# Nanobody design against a Bilophila thioesterase domain-containing protein

The nanobody covered a mixed surface on its target, a thioesterase domain-containing protein from Bilophila. Hydrophobic side chains from the N-terminal helix and a central helix formed the middle of the site, bordered by an acidic strand and the C-terminal tail. All structures and binding outcomes here were computed, and none was tested in the lab.

Target sequence: MSPSVQAIRRFLEAHDRFAAHNGITVEDADYDYGKVSLAFEDHAKNSLDMLHGGALFTLADMAFGLASNFGQEDGTMISTNATISYMKSAKTGPIVAEARLANGGRHLATYEVKIYDGQGTYIACAMISGYRLDTKLAIEE

Starting nanobody: QLQLVESGGGLVQAGGSMRLSCAASRNSDYRPTGWHRQAPGKQRELVAKIGHVRTDYADSVKGRFTISRDNTKNTVYLQMNSLKVEDTAVYYCAAFGIFTFSDYWGQGTQVTVSS

Here is the predicted structure of the unmutated complex.
């Protein structure tokens, strides 16, 4: 794991308390790209002992946030619309989400997030759109 | 705070080459880093940027400039080849935030390309 990925993990764990509480881990990041994972553990399961749809949505949202805000010079992108399709049950973890830019311009953009289980099965897909603010919502390190 | 110091600027003849360096005061390899330039009377513009592995370039410098990173030295480089008079500008190094982290900018280094 590269020093860059380690530093991103530390930032997310310290500053995105919801992601940290849910056990979401950064695996990689670059411009318009984010990769995150979630362990397949009891806290992420629903009443049918299946991976919770809310956990999958949270994972997709974090992938989007990472991809859309990695190294942005103009402003912070916030989500405005998200749609997720749950296609198959996960069999094993880790659950992995990858976000990539689908299309967009300066202010409006849409990212596609694909989600896989530990065996590489394509289990869910999300389309998340965002609006880029004119300024960064920034905190000092 | 993270400090960025540019070096390597100066006077060069058109067609020549020059390498700029951006030294960081501490490890900042997790930050996307880039070079911007500002010619007199013009807006500051992106020249090149480097993320984790991906690089991007302004159309005006593609094929002539190369951005690279040496994490063992906390330094980002801009190799500038086939320099043109229109490349004359103050060149600024910047380390950009991820999510809500602030950006940091260097003080700039002058590059002058003579005909």

Residues were numbered sequentially along each chain, without an antibody numbering scheme. At the start, the binder's CDR1 lay against the N-terminal helix, CDR2 met the acidic strand, and CDR3 reached both helices and the tail. Each round mutated the baseline, meaning the best design so far, and was judged against it.

## Round 1: F99→D

With F99→D in CDR3, the nanobody was predicted to bind far worse, and the baseline stood. The phenylalanine had rested against target L12, G65 and L66, spanning both helices. The variant could not be placed reliably, so its contacts were unknown. Swapping a ring for a short, charged side chain probably removed packing and made this hydrophobic spot costly to fill.

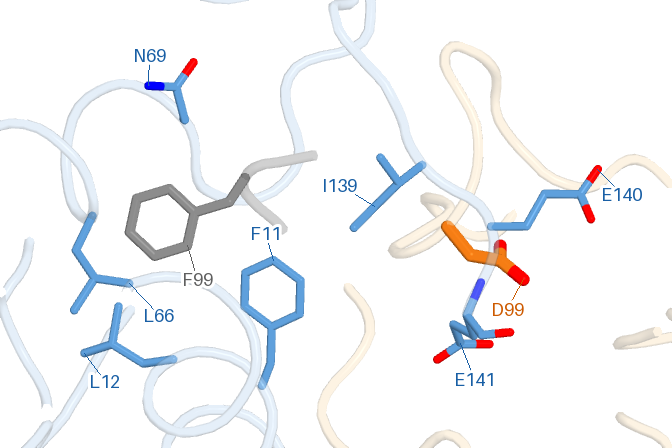
F99→D overlaid on the earlier pose, with the old side chain gray, the new one orange, and target residues including F11, L12 and L66 blue. Here and below, any dashes link polar atoms that lie close in one sampled model; the discussion ignores those that don't recur across predictions.

## Round 2: I98→F

The neighboring mutation I98→F underperformed badly in silico and was dropped. Isoleucine had packed against target I8 and F70, whereas the variant gave no trustworthy complex. Both side chains are hydrophobic, so the ring's shape may have been hard to accommodate in this particular design, though no contacts were available to confirm that.

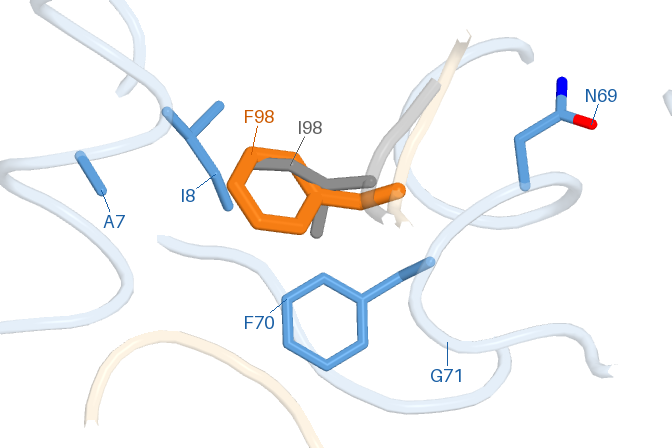
I98→F beside target A7, I8 and F70.

## Round 3: F96→I

Predicted binding was far worse after F96→I, so the baseline kept its phenylalanine. This CDR3 ring had lain against target G71 and E73, in the loop after the central helix. The variant's position was uncertain. A flat ring plausibly covered that loop better than a smaller, branched side chain could.

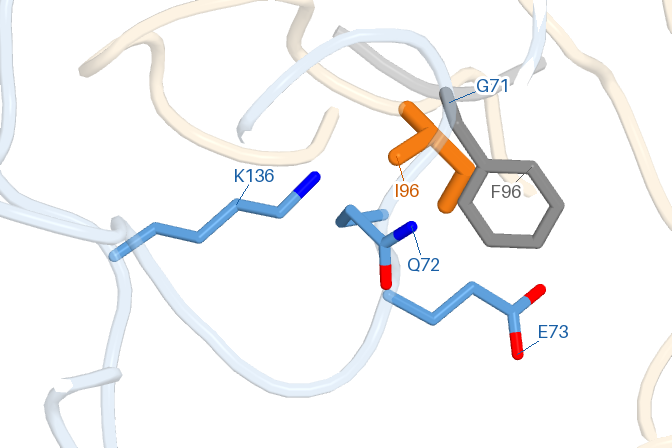
F96→I with target G71, Q72, E73 and K136.

## Round 4: Y104→H

Y104→H, at the end of CDR3, underperformed by a wide margin in silico and was discarded. The tyrosine had only grazed target E141, and no dependable pose emerged with histidine. The contacts did not explain the loss; the tyrosine may have supported the binder's own loop.

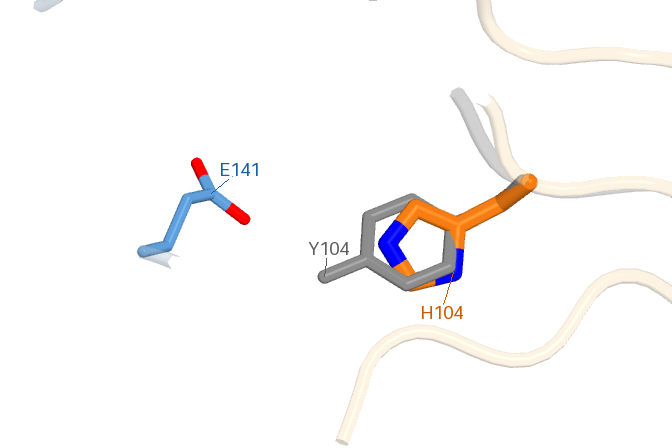
Y104→H overlaid on the earlier pose, near target E141.

## Round 5: I50→V

The CDR2 mutation I50→V was predicted to bind far worse, leaving the baseline unchanged. Isoleucine had made only marginal contact with target Y31, yet removing one carbon left the complex poorly defined. So slight a contact offered little explanation, and altered packing within the nanobody was one possibility.

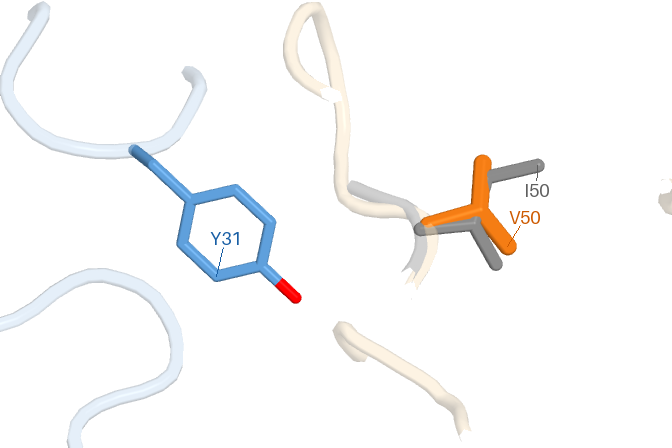
I50→V overlaid on the earlier pose, beside target Y31.

## Round 6: V53→R

V53→R in CDR2 outperformed the starting design in silico and became the baseline. Valine had offered a backbone hydrogen bond to target D30. Arginine kept it and added a salt bridge with target D28, suggesting that a long, positive side chain suited the acidic strand. Elsewhere, binder H52 gained a hydrogen bond to the backbone of target A29, while binder S102 lost its backbone bond with target I139.

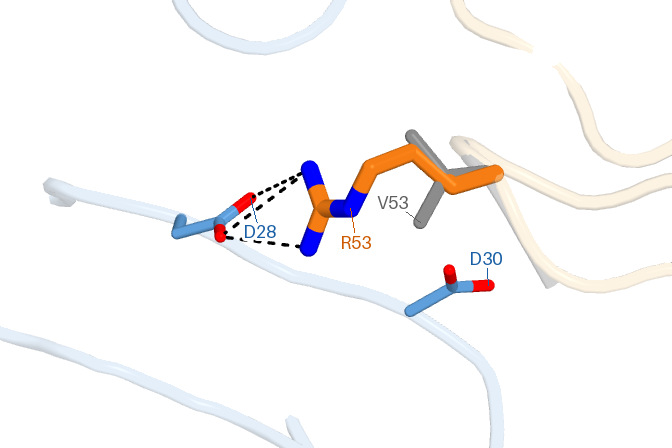
V53→R with target D28 and D30.

## Round 7: Y30→D and F101→H

Together, Y30→D in CDR1 and F101→H in CDR3 gave a design predicted to bind better, and both were carried forward. Binder position 30 exchanged a backbone hydrogen bond to target S4 for packing against target P3. At binder position 101, histidine retained the contact with target F11 but not that with E141.

Binder D29 also gained a backbone bond with target S4 and contact with target A7. CDR1 may therefore have settled better on the helix, but neither mutation was tested alone, so neither could take the credit.

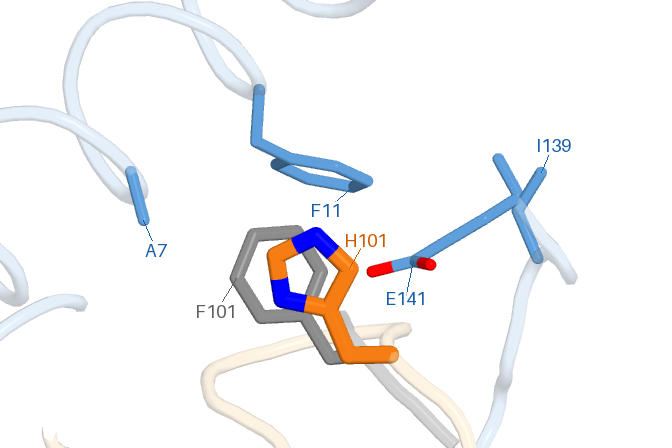
F101→H among target A7, F11, I139 and E141.

## Round 8: R54→G

A variant carrying R54→G in CDR2 underperformed severely in silico and was set aside. Arginine had packed against target Y31, hydrogen-bonded to that residue's backbone and formed a salt bridge with target D32, while its own backbone bonded to target D30. The glycine variant had no reliable placement. Losing the side chain and loosening the backbone could both have contributed.

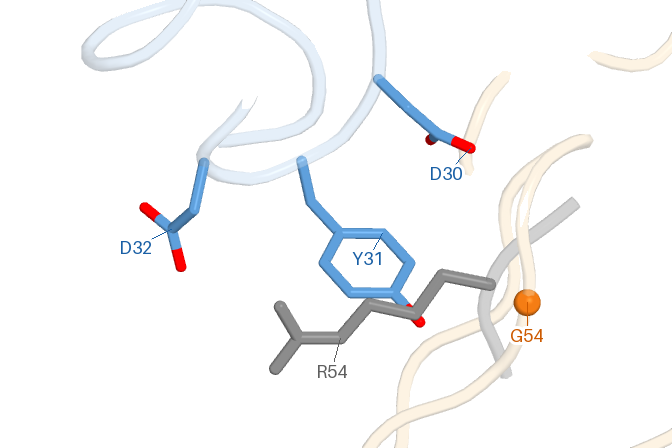
R54→G beside target D30, Y31 and D32.

## Round 9: G51→Y

G51→Y, also in CDR2, was predicted to bind far worse, so glycine stayed. It had sat just within reach of target D30, Y31 and F70, and with tyrosine no convincing arrangement was found. There was probably too little room for a ring, or the loop needed glycine's backbone freedom.

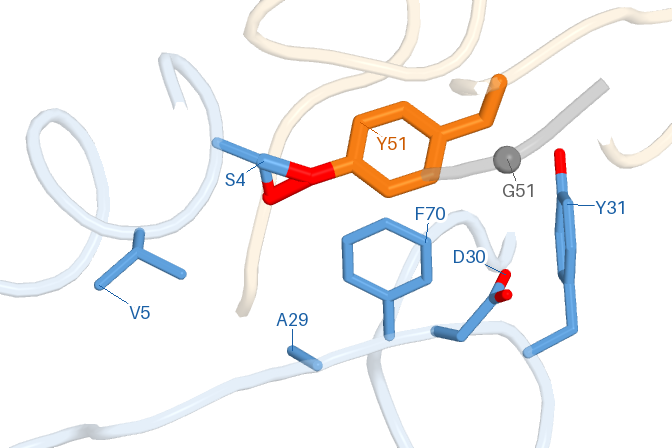
G51→Y with nearby target residues including D30, Y31 and F70.

## Round 10: D29→V and T33→W

The CDR1 pair D29→V and T33→W greatly underperformed the baseline in silico, and neither was kept. Binder D29 had contacted target P3 and A7, shared a backbone hydrogen bond with S4 and formed a salt bridge with R10. Valine retained only P3, although binder D30 picked up contacts with target S4 and A7. Binder position 33 merely brushed target Y31 before and after. The lost salt bridge was a plausible cause, but an effect of the bulky tryptophan could not be excluded.

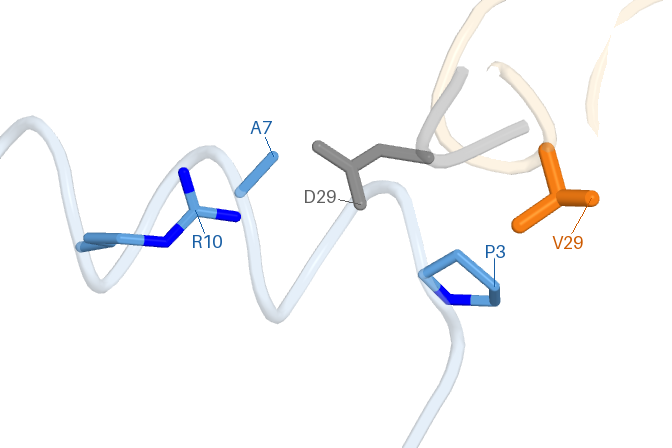
D29→V with target P3, A7 and R10.

## Round 11: D29→K

Reversing the charge with D29→K made predicted binding far worse, and the baseline held. Lysine gave up the aspartate's interactions with target P3, A7 and R10 and scarcely reached S4. Binder D30 gained a backbone hydrogen bond to target S4, apparently too little to compensate. Neither valine nor lysine could pair with target R10, which pointed to a preference for negative charge here.

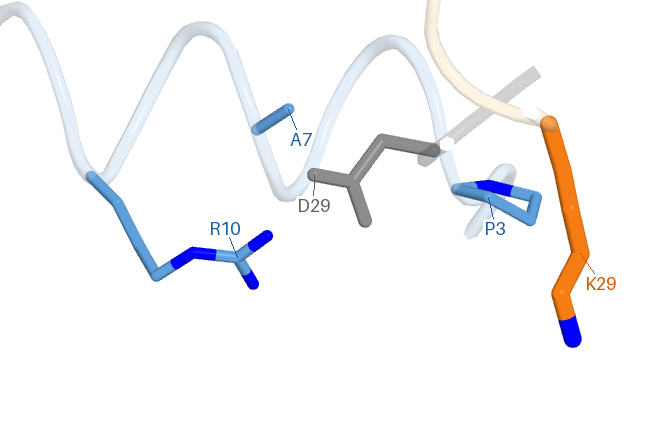
D29→K with target P3, A7 and R10.

## Round 12: T100→P

In silico, T100→P in CDR3 underperformed heavily and was not adopted. Threonine had lain against target F11, L137 and A138 and shared a backbone hydrogen bond with I139. Proline instead touched target K136 and L137. Its rigid ring and missing amide hydrogen probably disturbed the pairing with the tail.

The changes reached CDR1, where binder D29 lost its interactions with target S4, A7 and R10. New hydrogen bonds from binder D30 to target S4 and from binder K49 to target G71 evidently did not offset this.

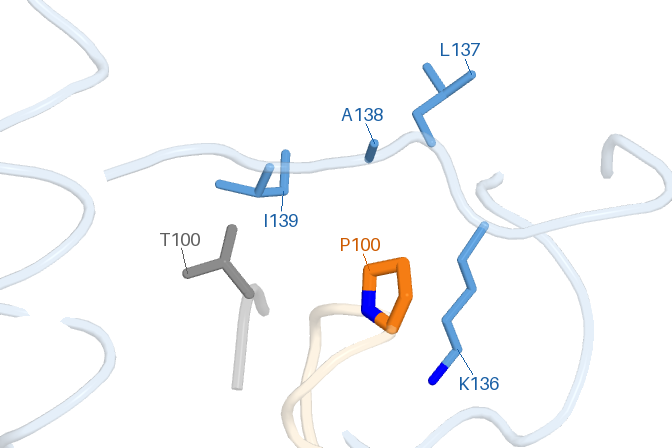
T100→P with the old binder overlaid on the new pose, near target K136, L137, A138 and I139.

## Round 13: I98→F

Applied to the current baseline, I98→F was predicted to bind better and was retained. Phenylalanine preserved isoleucine's packing against target I8 and F70, extended it to S4 and A7, and added a backbone hydrogen bond with F70. The larger ring seemed to cover more of the N-terminal helix.

This mutation had fared far worse in round 2, before V53→R, Y30→D and F101→H were present. One or more of those may have helped accommodate the ring, but which was not established.

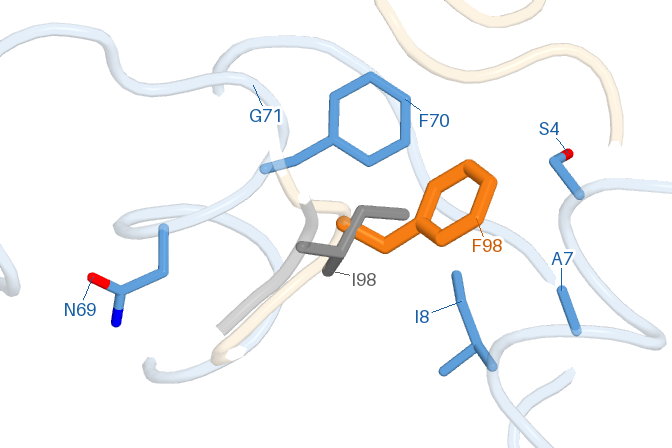
I98→F among target residues including S4, A7, I8 and F70.

## Round 14: H101→M

H101→M in CDR3 underperformed in silico, so histidine remained. In this baseline it had lightly touched target A138 and I139, while methionine only skimmed A138. Neighboring binder T100 lost its packing against target F11, suggesting that a ring at position 101 helped position the loop.

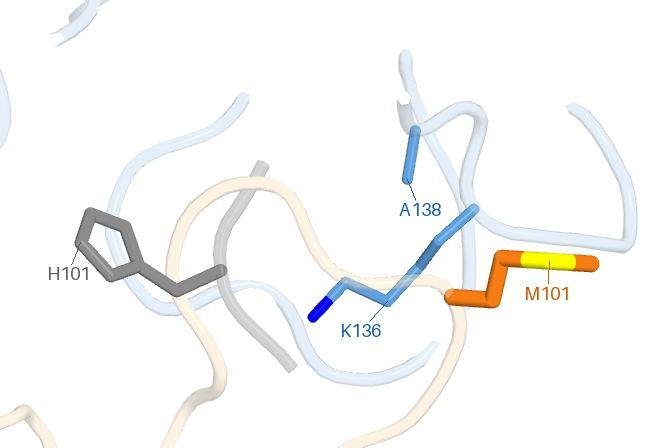
H101→M with the old binder overlaid on the new pose, near target K136 and A138.

## Round 15: T100→Y

With T100→Y, the nanobody outperformed the baseline in silico, and the mutation was kept. Threonine had packed only against target F11 in this baseline. Tyrosine contacted both F11 and T76, and its backbone hydrogen-bonded with target I139. The ring probably added reach while allowing the backbone pairing that proline had lacked. Elsewhere, binder H101 gained contact with target E141, and binder R54 gained packing against target D30 but lost its salt bridge with target D32.

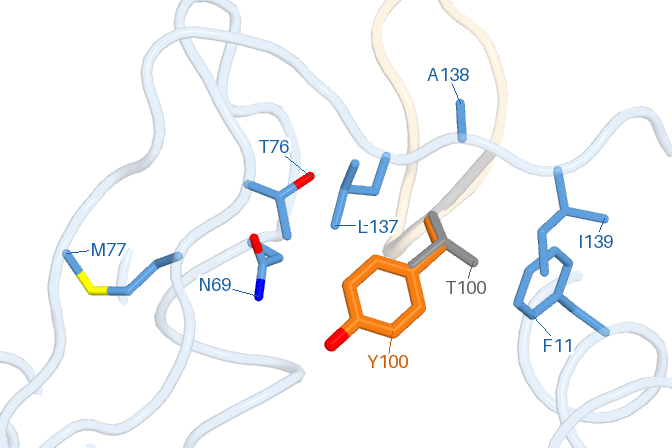
T100→Y among target residues including F11, T76 and I139.

## The resulting design

The best design came from round 15 and combined Y30→D, V53→R, I98→F, T100→Y and F101→H. It was predicted to bind far better than the starting nanobody, with a confidently modelled interface.

Final nanobody: QLQLVESGGGLVQAGGSMRLSCAASRNSDDRPTGWHRQAPGKQRELVAKIGHRRTDYADSVKGRFTISRDNTKNTVYLQMNSLKVEDTAVYYCAAFGFFYHSDYWGQGTQVTVSS

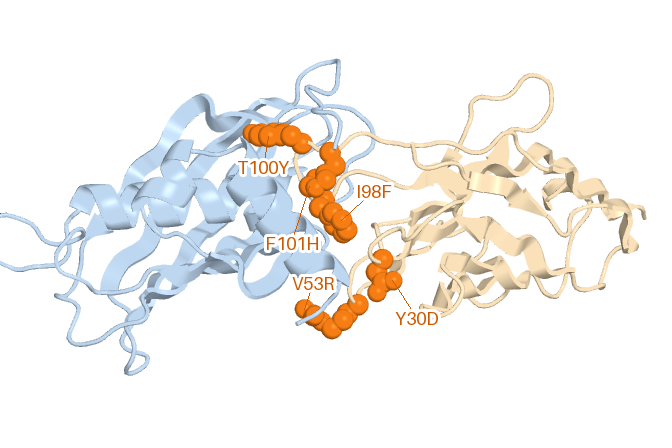
The final complex, with the target pale blue, the binder pale orange, and side chains that differ from the start as orange spheres.

## What the predictions favored

At the center of the site, the predictions favored aromatic side chains in CDR3. Binder F96 covered target G71 and E73, binder F98 and F99 lay against the helices and target F70, and binder Y100 and H101 met target F11. Backbone hydrogen bonds joined binder G97 to target G71 and binder Y100 to target I139.

At the edges, they favored complementary charges: an acidic residue at binder position 29 facing target R10, and arginines at binder positions 53 and 54 along target D28 to Y31. Salt bridges from binder R31 to target E141 and from binder D103 to target K136 were also present, though never probed by mutation.

The predictions disfavored aspartate at binder position 99, isoleucine at 96, proline at 100, methionine at 101, bulk at 51, glycine at 54 and loss of the acid at 29. They also favored keeping binder I50 and Y104, despite their sparse starting contacts. Phenylalanine at 98 was favored only once other mutations were in place.